The target was citrate lyase acyl carrier protein, from bacteria.

Target sequence: MELKVAAVAGTTDKNDIFISIEPSSQGIEISLKSKVMEQFGDNIRETIENTLKDMGISSAKIEAEDNGAVEVVIMSRVQTAVMRSAQSTKYIWK

Starting nanobody, numbered sequentially rather than by an antibody scheme: QVQLVESGGGLVQAEGSLRLSCLVSGDGVELIIAGWYRQAPGKQREFVARIYGSGSTDYADSVRGRFTISKDNSKKTLYLQMGSLQPEDTAVYYCRLASYGLYWGQGTQVTVSS

This is the structural model for those sequences.
């Protein structure tokens, strides 16, 4: 899957994560602030990275602000941002 | 539509100060993650400073302690206070906004003379 445009997903509301993504040629770069940064910052960063890799994204610039999202919400917001950035409507095409 | 308009650039002597402003206009726009980037001649655009919805900030190492990012949500305005300016800070400065989309300003030139 190829990123084409910058996109966003999620919100800064309680229990959510705001994700911005844009195309990059410099690998995966993640800037993260989290309400639970000390306890879970590494886990959140890892979840974002793994979701990108599982979708076939090897380069992207990510800005994320987390307000206590659980892992499945983080995965969902990253997936949505990726699909919007790749201009996909529903599915990762094989 | 969302528009970002930078102002406050110009020519300044080394060790001087400038304050950049970025006015965000458009219906329903909210300053969620906002920042400043810069591009010097012959170089790639680089990160300068970022402010999150919470008010937390990030700075590039080259500007930490000299630059201060801030925002005024009621005025929909992002600021960059630049102090102790050096010739190496000469660049076009761009504001960037992540809101219900990602938006870039057109840039404002900052020139620091020795």
């Amino acid at each position: 899957m190829e990123l084409k445009v910058a996109a966003v997903a999620g919100t800064t509301d309680k229990n959510d994560i705001f994700i911005s993504i844009e195309p990059s040629s410099q690998g995966i770069e993640i800037s993260l602030k989290s309400k639970v940064m000390e306890q879970f910052g590494d886990n959140i960063r890892e979840t974002i990275e793994n979701t990108l890799k599982d979708m076939g994204i090897s380069s992207a610039k990510i800005e994320a602000e987390d307000n206590g999202a659980v892992e499945v919400v983080i995965m969902s917001r990253v997936q949505t941002a990726v699909m919007r950035s790749a201009q996909s409507t529903k599915y990762i095409w094989k | 539509q969302v528009q970002l308009v930078e102002s406050g650039g110009g020519l300044v002597q080394a060790e001087g100060s400038l304050r950049l402003s970025c006015l965000v206009s458009g219906d329903g726009v909210e300053l969620i993650i906002a920042g400043w980037y810069r591009q010097a001649p012959g170089k790639q655009r680089e990160f300068v400073a970022r402010i999150y919805g919470s008010g937390s900030t990030d700075y590039a190492d080259s500007v930490r302690g000299r630059f201060t990012i801030s925002k005024d949500n009621s005025k929909k305005t992002l600021y960059l206070q630049m102090g102790s300016l050096q010739p190496e800070d000469t660049a076009v400065y761009y504001c960037r906004l992540a809101s219900y989309g990602l938006y870039w300003g057109q840039g404002t030139q900052v020139t620091v003379s020795s």

All structures and outcomes here were predicted by computation, and none was measured.

The first mutant changed binder Ile33 to Gln in CDR1, where the isoleucine lay against target Phe18, Glu63 and Ala64. Against this target, the mutation was predicted to be strongly unfavorable, and the starting sequence remained the working design. The mutant could not be placed reliably on the target. A polar amide was probably a poor substitute for a compact hydrophobic group beside the phenylalanine ring.

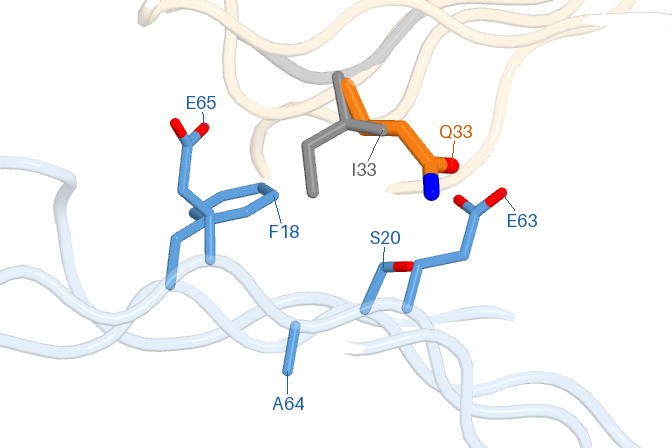
Binder Ile33 to Gln, overlaid on the earlier pose, with the old side chain gray, the new one orange, and target Phe18, Ser20, Glu63, Ala64 and Glu65 blue. Each close-up shows one of several predicted models, with close polar atoms joined by dashes; the text follows the consensus of the predictions, so the two can differ.

Next came Ser56 to Asp in the binder's CDR2, where the serine rested on target Lys33. With this mutation, predicted affinity climbed, and Asp56 joined the working design. The aspartate rested on the same lysine without forming a salt bridge, while binder Ile33 lost contact with target Ala64. These contacts did not explain the gain.

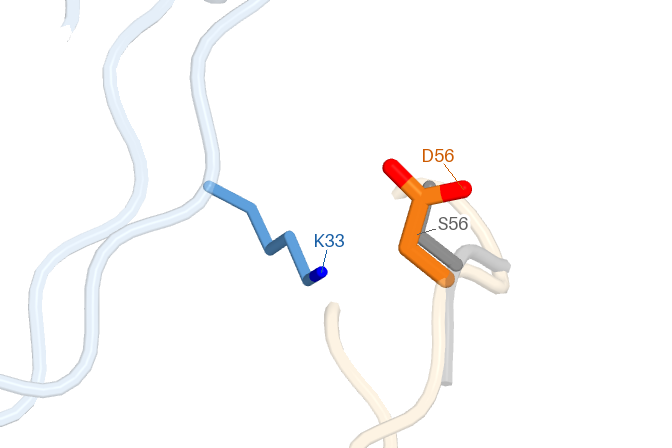
Binder Ser56 to Asp, beside target Lys33.

In CDR3, binder Tyr100 to Arg replaced a residue that only grazed target Val8. The prediction was a better binder, and Arg100 was kept. The arginine also just grazed Val8, but binder Ile33 regained target Ala64 and binder Tyr52 reached target Leu32. The benefit may have been indirect, since the arginine gained no contact of its own.

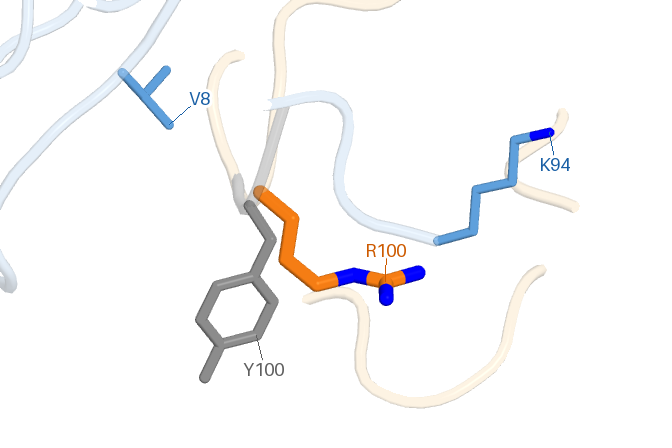
Binder Tyr100 to Arg, with target Val8 and Lys94.

The following mutant combined binder Thr57 to Ser, Gly101 to Arg and Leu102 to Pro. The threonine and glycine brushed target Lys33 and Val8, respectively, while the leucine sat against target Ala6, Ala7 and Ser20. The change badly hurt predicted binding and was dropped. Pro102 lost target Ser20, which instead formed a hydrogen bond with binder Arg96. Ser57 had no consistent partner, Arg101 stayed peripheral, and binder Tyr52 lost target Leu32. Proline may have constrained the CDR3 backbone, but its effect could not be separated from the others.

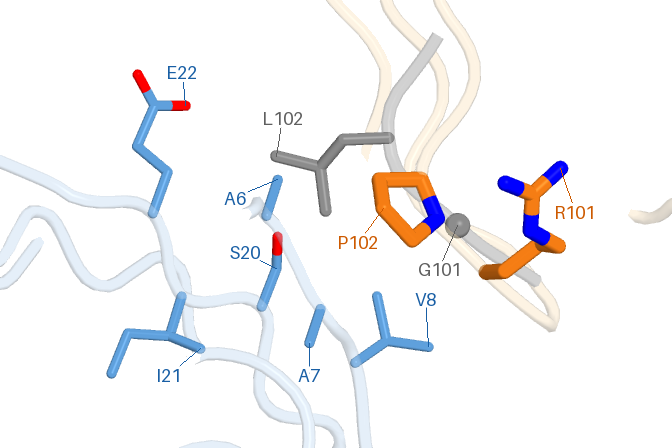
Binder Leu102 to Pro and Gly101 to Arg, near target Ala6, Ala7, Val8 and Ser20.

Binder Tyr52 to Trp enlarged a CDR2 ring that lay on target Leu32, Lys33 and Glu65. Grafting it onto the working design improved its modelled grip, and Trp52 was carried forward. The tryptophan kept those partners and added target Ser31 and Ala64, suggesting that the broader ring covered the two target strands more fully. Binder Asp56 took over from Asp58 in the salt bridge to target Lys33. Meanwhile, binder Arg50 lost its hydrogen bond to target Ser31, and binder Ile33 lost target Ala64.

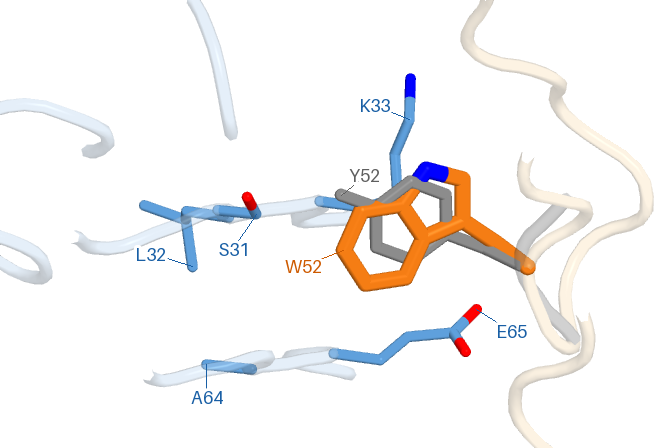
Binder Tyr52 to Trp, with target Ser31, Leu32, Lys33, Ala64 and Glu65.

Binder Gly53 to His, Ser99 to Trp and Leu102 to Val were then made together. The glycine had a backbone hydrogen bond to target Glu65, the serine skimmed target Val8 and Phe18, and the leucine now rested on target Ala6. For this target, the combination was computed to be favorable, and all three mutations were adopted. Those contacts persisted, His53 added packing against target Thr12, and binder Trp52 reached target Glu63. The extra coverage plausibly helped, though no single mutation could be credited.

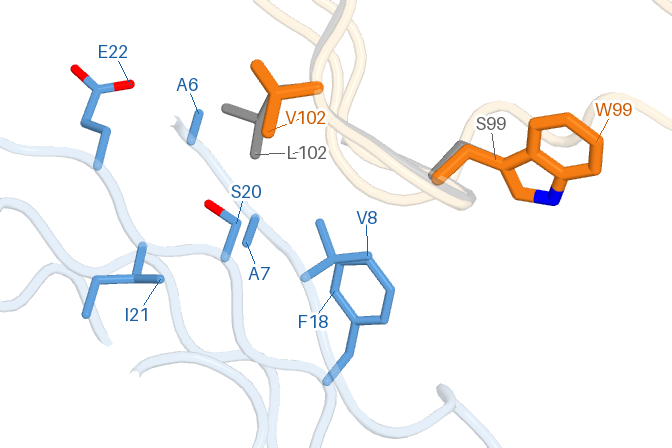
Binder Leu102 to Val and Ser99 to Trp, near target Ala6, Val8, Phe18 and Ser20.

Another mutant carried binder Trp52 to Tyr, His53 to Lys and Val102 to Gln. The tryptophan spanned target Ser31 through Lys33 and Glu63 through Glu65, the histidine met target Thr12 and Glu65, and the valine touched target Ala6. Where these mutations were made, predicted affinity fell sharply, so none was kept. Tyr52 held only target Lys33 and Glu65, and the salt bridge to that lysine returned from binder Asp56 to Asp58. Lys53 gained a hydrogen bond to target Thr12, as did Gln102 to target Ser20 and the Ile21 backbone. New hydrogen bonds must repay the cost of shedding water, and these perhaps could not also offset the lost aromatic packing.

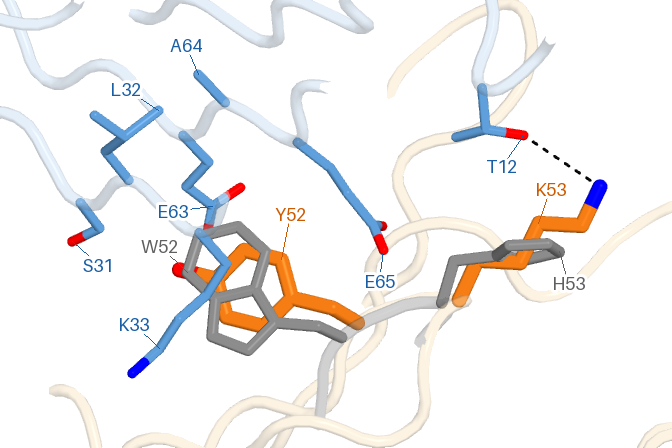
Binder Trp52 to Tyr and His53 to Lys, with target Thr12, Ser31, Lys33, Glu63 and Glu65.

Binder Asp56 to Ala removed a side chain that leaned on target Lys33 and formed a salt bridge with it. The prediction was essentially no change in binding, and Asp56 stayed. Alanine still touched the lysine, and binder Ser54 gained a hydrogen bond to target Glu65. The negative charge therefore appeared dispensable.

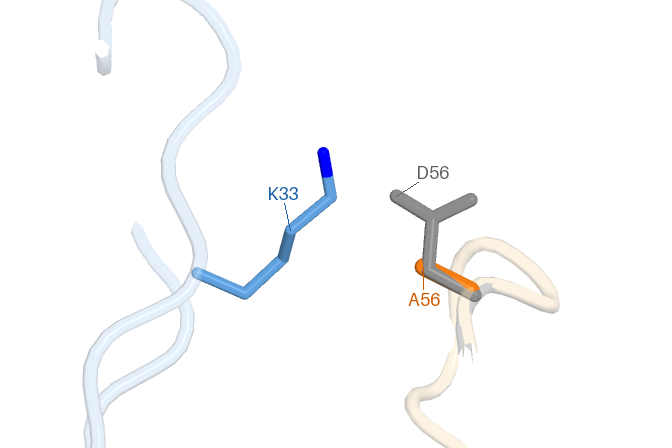
Binder Asp56 to Ala, beside target Lys33.

Binder Trp99 to Phe shrank a ring in glancing contact with target Val8 and Phe18. The change was about neutral for predicted binding, so Trp99 remained. Phenylalanine made the same faint contacts, suggesting that ring size mattered little at this edge. Elsewhere, binder Ser54 gained a hydrogen bond to target Glu65, and binder Arg96 lost one to target Ser20.

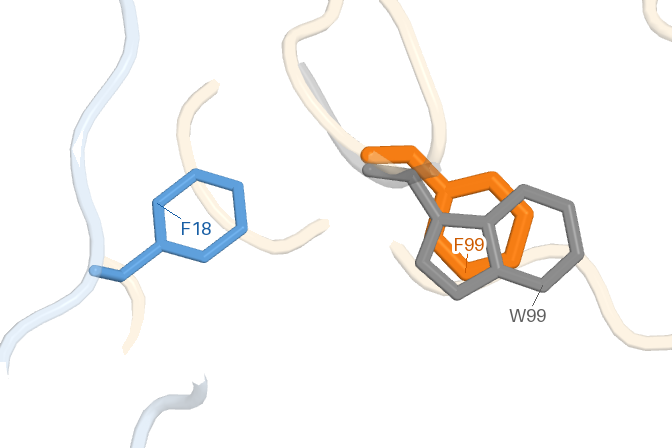
Binder Trp99 to Phe, near target Phe18.

Binder Ile33 to Thr, Arg96 to Ala and Gly101 to Ala came as a set. The isoleucine touched target Phe18 and Glu63, and the glycine skimmed target Val8. The arginine, in CDR3, formed salt bridges with target Glu22 and Glu63 and a hydrogen bond with Ser20. Grafting the set onto the working design greatly loosened its predicted grip, and it was discarded. No dependable binding arrangement emerged. Losing the positive charge between two glutamates was a plausible cause, although the other mutations may have contributed.

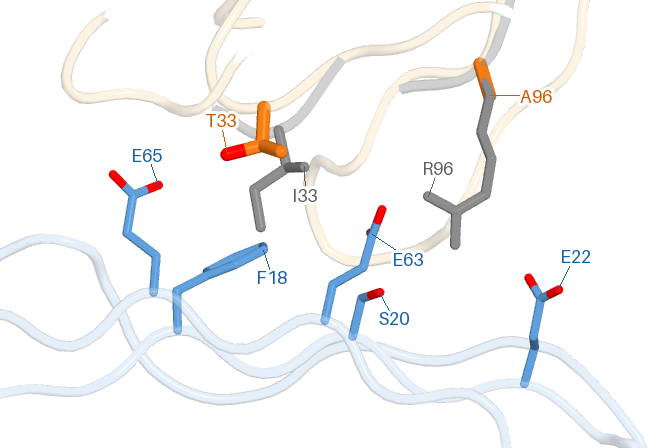
Binder Ile33 to Thr and Arg96 to Ala, overlaid on the earlier pose, with target Phe18, Ser20, Glu22 and Glu63.

Binder Val102 to Leu restored the starting residue where valine touched target Ala6. Against this target, it had no appreciable predicted effect, and Val102 was retained. Leucine reached target Glu22 as well as Ala6, while binder Arg96 lost its hydrogen bond to target Ser20. Either aliphatic residue seemed adequate, so the earlier triple mutant probably owed its gain more to His53, Trp99 or both.

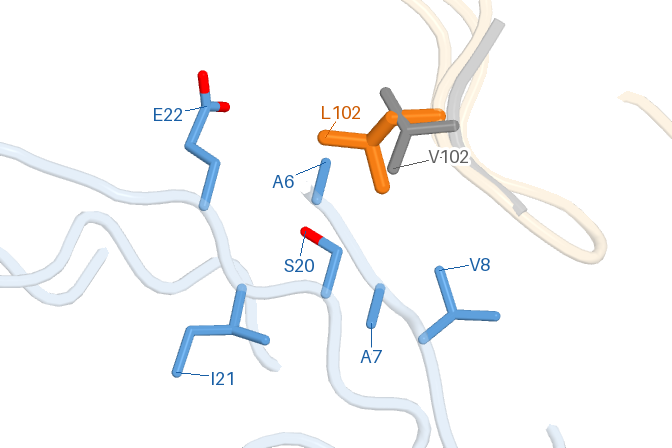
Binder Val102 to Leu, with target Ala6, Ala7, Val8, Ser20 and Glu22.

Binder Ile32 to Ala shortened a CDR1 side chain resting on target Phe18. With this mutation, computed affinity was roughly preserved, and the working design kept Ile32. Alanine still reached the ring, which suggested that the rest of the isoleucine added little.

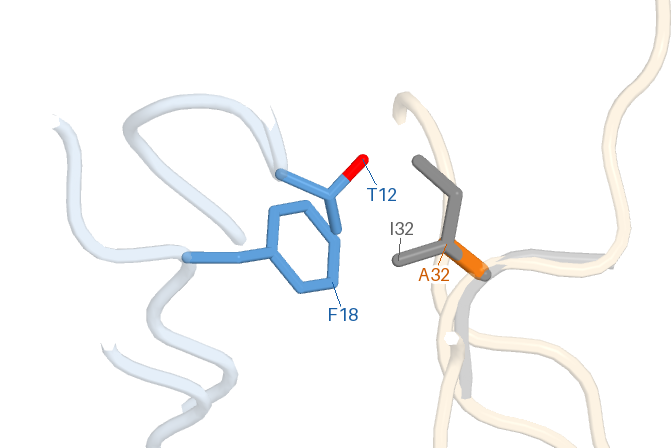
Binder Ile32 to Ala, near target Thr12 and Phe18.

Binder Arg50 to Gln neutralized a CDR2 residue that lay along target Glu63 and formed a salt bridge with it. The prediction was a worse binder, and Arg50 stayed. Glutamine scarcely reached the glutamate, so lost length and charge were the likely causes. Binder Ser54 gained a hydrogen bond to target Glu65, and binder Asp58 replaced Asp56 in the salt bridge to target Lys33, apparently without compensating.

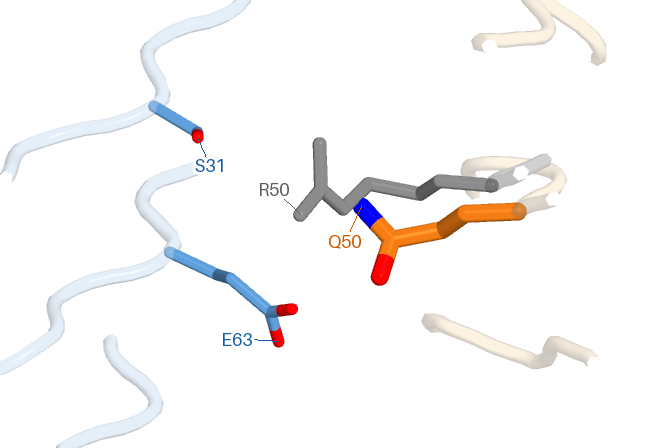
Binder Arg50 to Gln, with target Ser31 and Glu63.

Binder Ile33 to Val trimmed one carbon from the side chain touching target Phe18 and Glu63. The change was close to neutral for modelled binding, and Ile33 remained. Valine kept Phe18 but lost Glu63. Binder His53 and Ser54 gained hydrogen bonds to target Thr12 and Glu65, respectively, while binder Arg96 lost its bond to target Ser20. A branched hydrophobic group against the ring seemed to be enough.

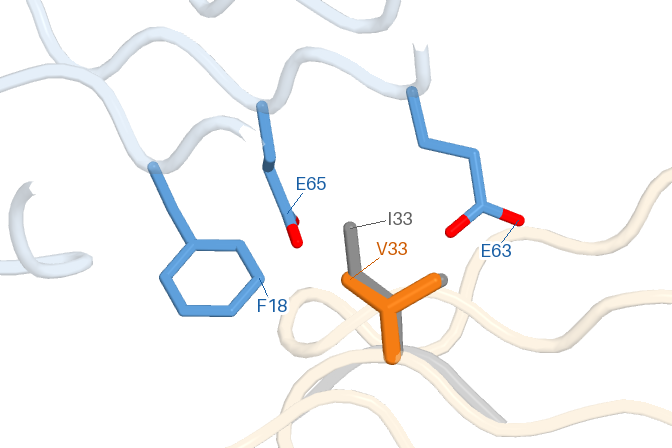
Binder Ile33 to Val, with target Phe18, Glu63 and Glu65.

Within CDR3, binder Arg96 to His, Ala98 to Tyr and Trp99 to Met were combined. The arginine engaged target Ser20, Glu22 and Glu63, the alanine sat on target Phe18, and the tryptophan brushed target Val8 and Phe18. Adding these mutations to the working design severely weakened its computed grip, and none was carried forward. The mutant's position on the target was too uncertain to assign contacts. Histidine, shorter and mostly uncharged, probably could not replace the salt bridges, and tyrosine may have crowded Phe18, but neither effect was isolated.

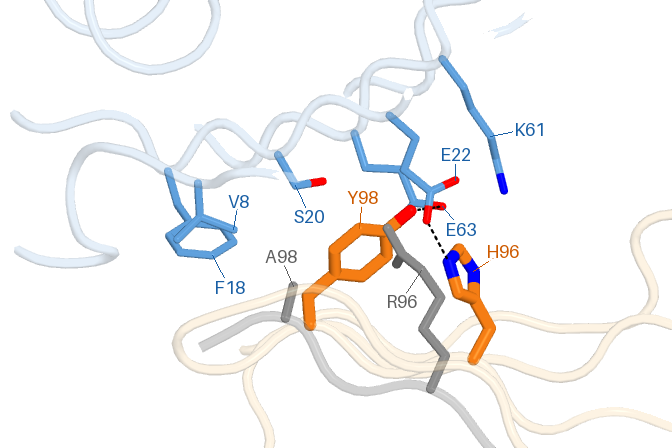
Binder Ala98 to Tyr and Arg96 to His, overlaid on the earlier pose, near target Phe18, Ser20, Glu22 and Glu63.

Binder Ile33 to Ser put a small polar group where isoleucine met target Phe18 and Glu63. For this target, the mutation was predicted to be unfavorable, and it was set aside. Serine lost Phe18 and hydrogen-bonded to target Glu63, as did binder framework residue Tyr37, while binder His53 bonded to target Thr12. These polar gains apparently did not repay the lost hydrophobic contact.

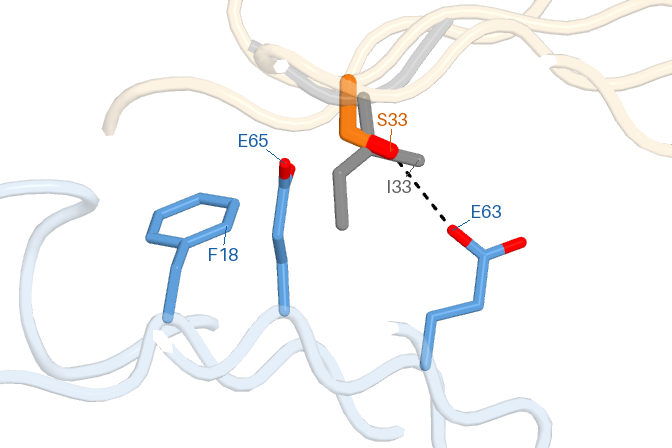
Binder Ile33 to Ser, with target Phe18, Glu63 and Glu65.

Binder Arg50 to Leu placed a hydrophobic side chain where arginine paired with target Glu63. With this mutation, expected affinity dropped steeply, and Arg50 was again retained. Leucine made only marginal contact with the glutamate. It may have cost more than glutamine because it offered the nearby carboxylate neither a charge nor a polar group.

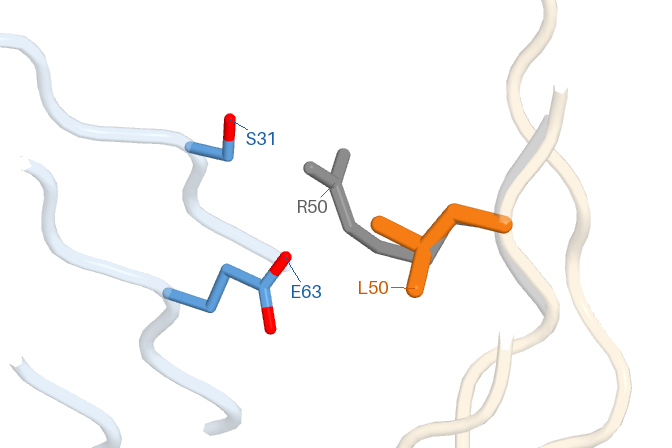
Binder Arg50 to Leu, with target Ser31 and Glu63.

Binder Gly101 to Asp added an acidic side chain where glycine lightly touched target Val8. The prediction was no real change in binding, and Gly101 stayed. Aspartate only skirted target Ala6 and Val8, probably leaving its charge exposed to water.

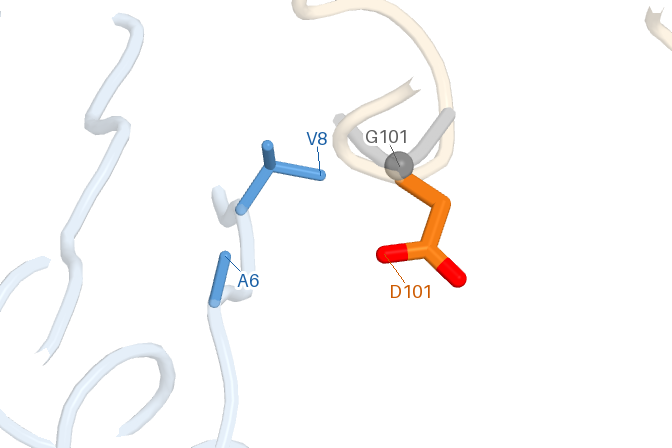
Binder Gly101 to Asp, near target Ala6 and Val8.

Binder Ile33 to Pro introduced a cyclic residue where isoleucine contacted target Phe18 and Glu63. The change greatly hurt predicted binding, and Ile33 was kept. Proline still touched Phe18 but not Glu63, which gained a hydrogen bond from binder Tyr37, and binder Ile32 came away from Phe18. Since valine had given up Glu63 without penalty, the likelier cause was that proline's restricted backbone distorted CDR1.

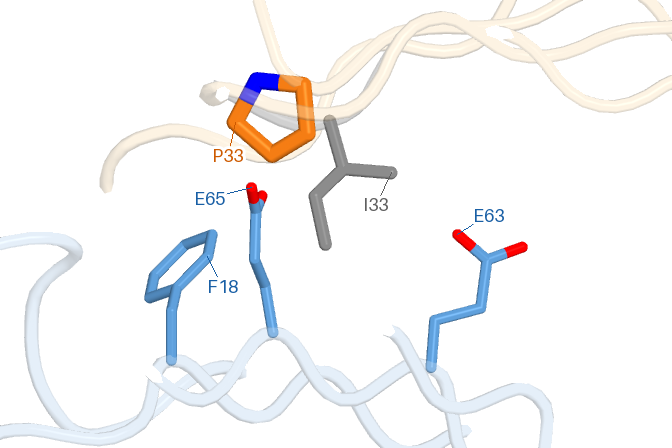
Binder Ile33 to Pro, with target Phe18, Glu63 and Glu65.

The best design overall carried Tyr52 to Trp, Gly53 to His, Ser56 to Asp, Ser99 to Trp, Tyr100 to Arg and Leu102 to Val. It was predicted to bind far better than the starting nanobody, and its interface was modelled with confidence.

Final sequence: QVQLVESGGGLVQAEGSLRLSCLVSGDGVELIIAGWYRQAPGKQREFVARIWHSGDTDYADSVRGRFTISKDNSKKTLYLQMGSLQPEDTAVYYCRLAWRGVYWGQGTQVTVSS

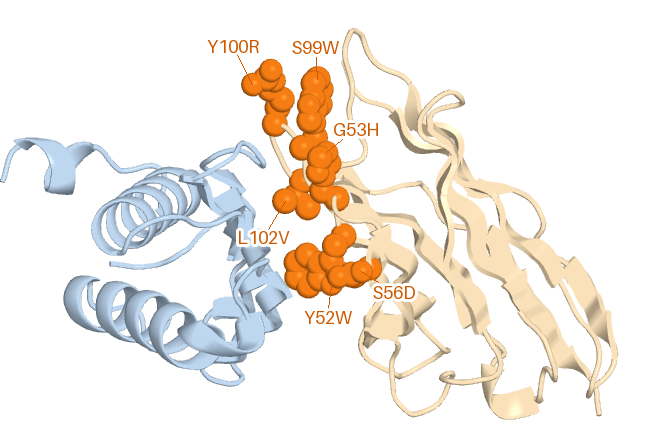
The whole final complex, with the target pale blue, the binder pale orange, and side chains that differ from the start as orange spheres.

The predictions favored a binder that covered the target's strands and met their glutamates with long, positive side chains. Binder Arg50, paired with target Glu63, was the clearest case. Binder Arg96, between target Glu22 and Glu63, also appeared important, though it was only changed alongside other residues. Binder position 52 favored a broad tryptophan across the strands bearing target Lys33 and Glu65, and position 33 favored isoleucine or valine against target Phe18.

Around this core, the favored binder had His53 against target Thr12, backbone hydrogen bonds from positions 53 and 54 to target Glu65, a small Ala98 on target Phe18, and valine or leucine at 102 against target Ala6. Aspartate was preferred to serine at binder position 56, with alanine serving about as well, and arginine to tyrosine at 100, for reasons the contacts left unclear. Binder positions 32, 99 and 101 tolerated the single mutations tried. The predictions argued against polar residues or proline at 33, against shorter, uncharged replacements for Arg50 and probably Arg96, and against trading hydrophobic packing for extra hydrogen bonds.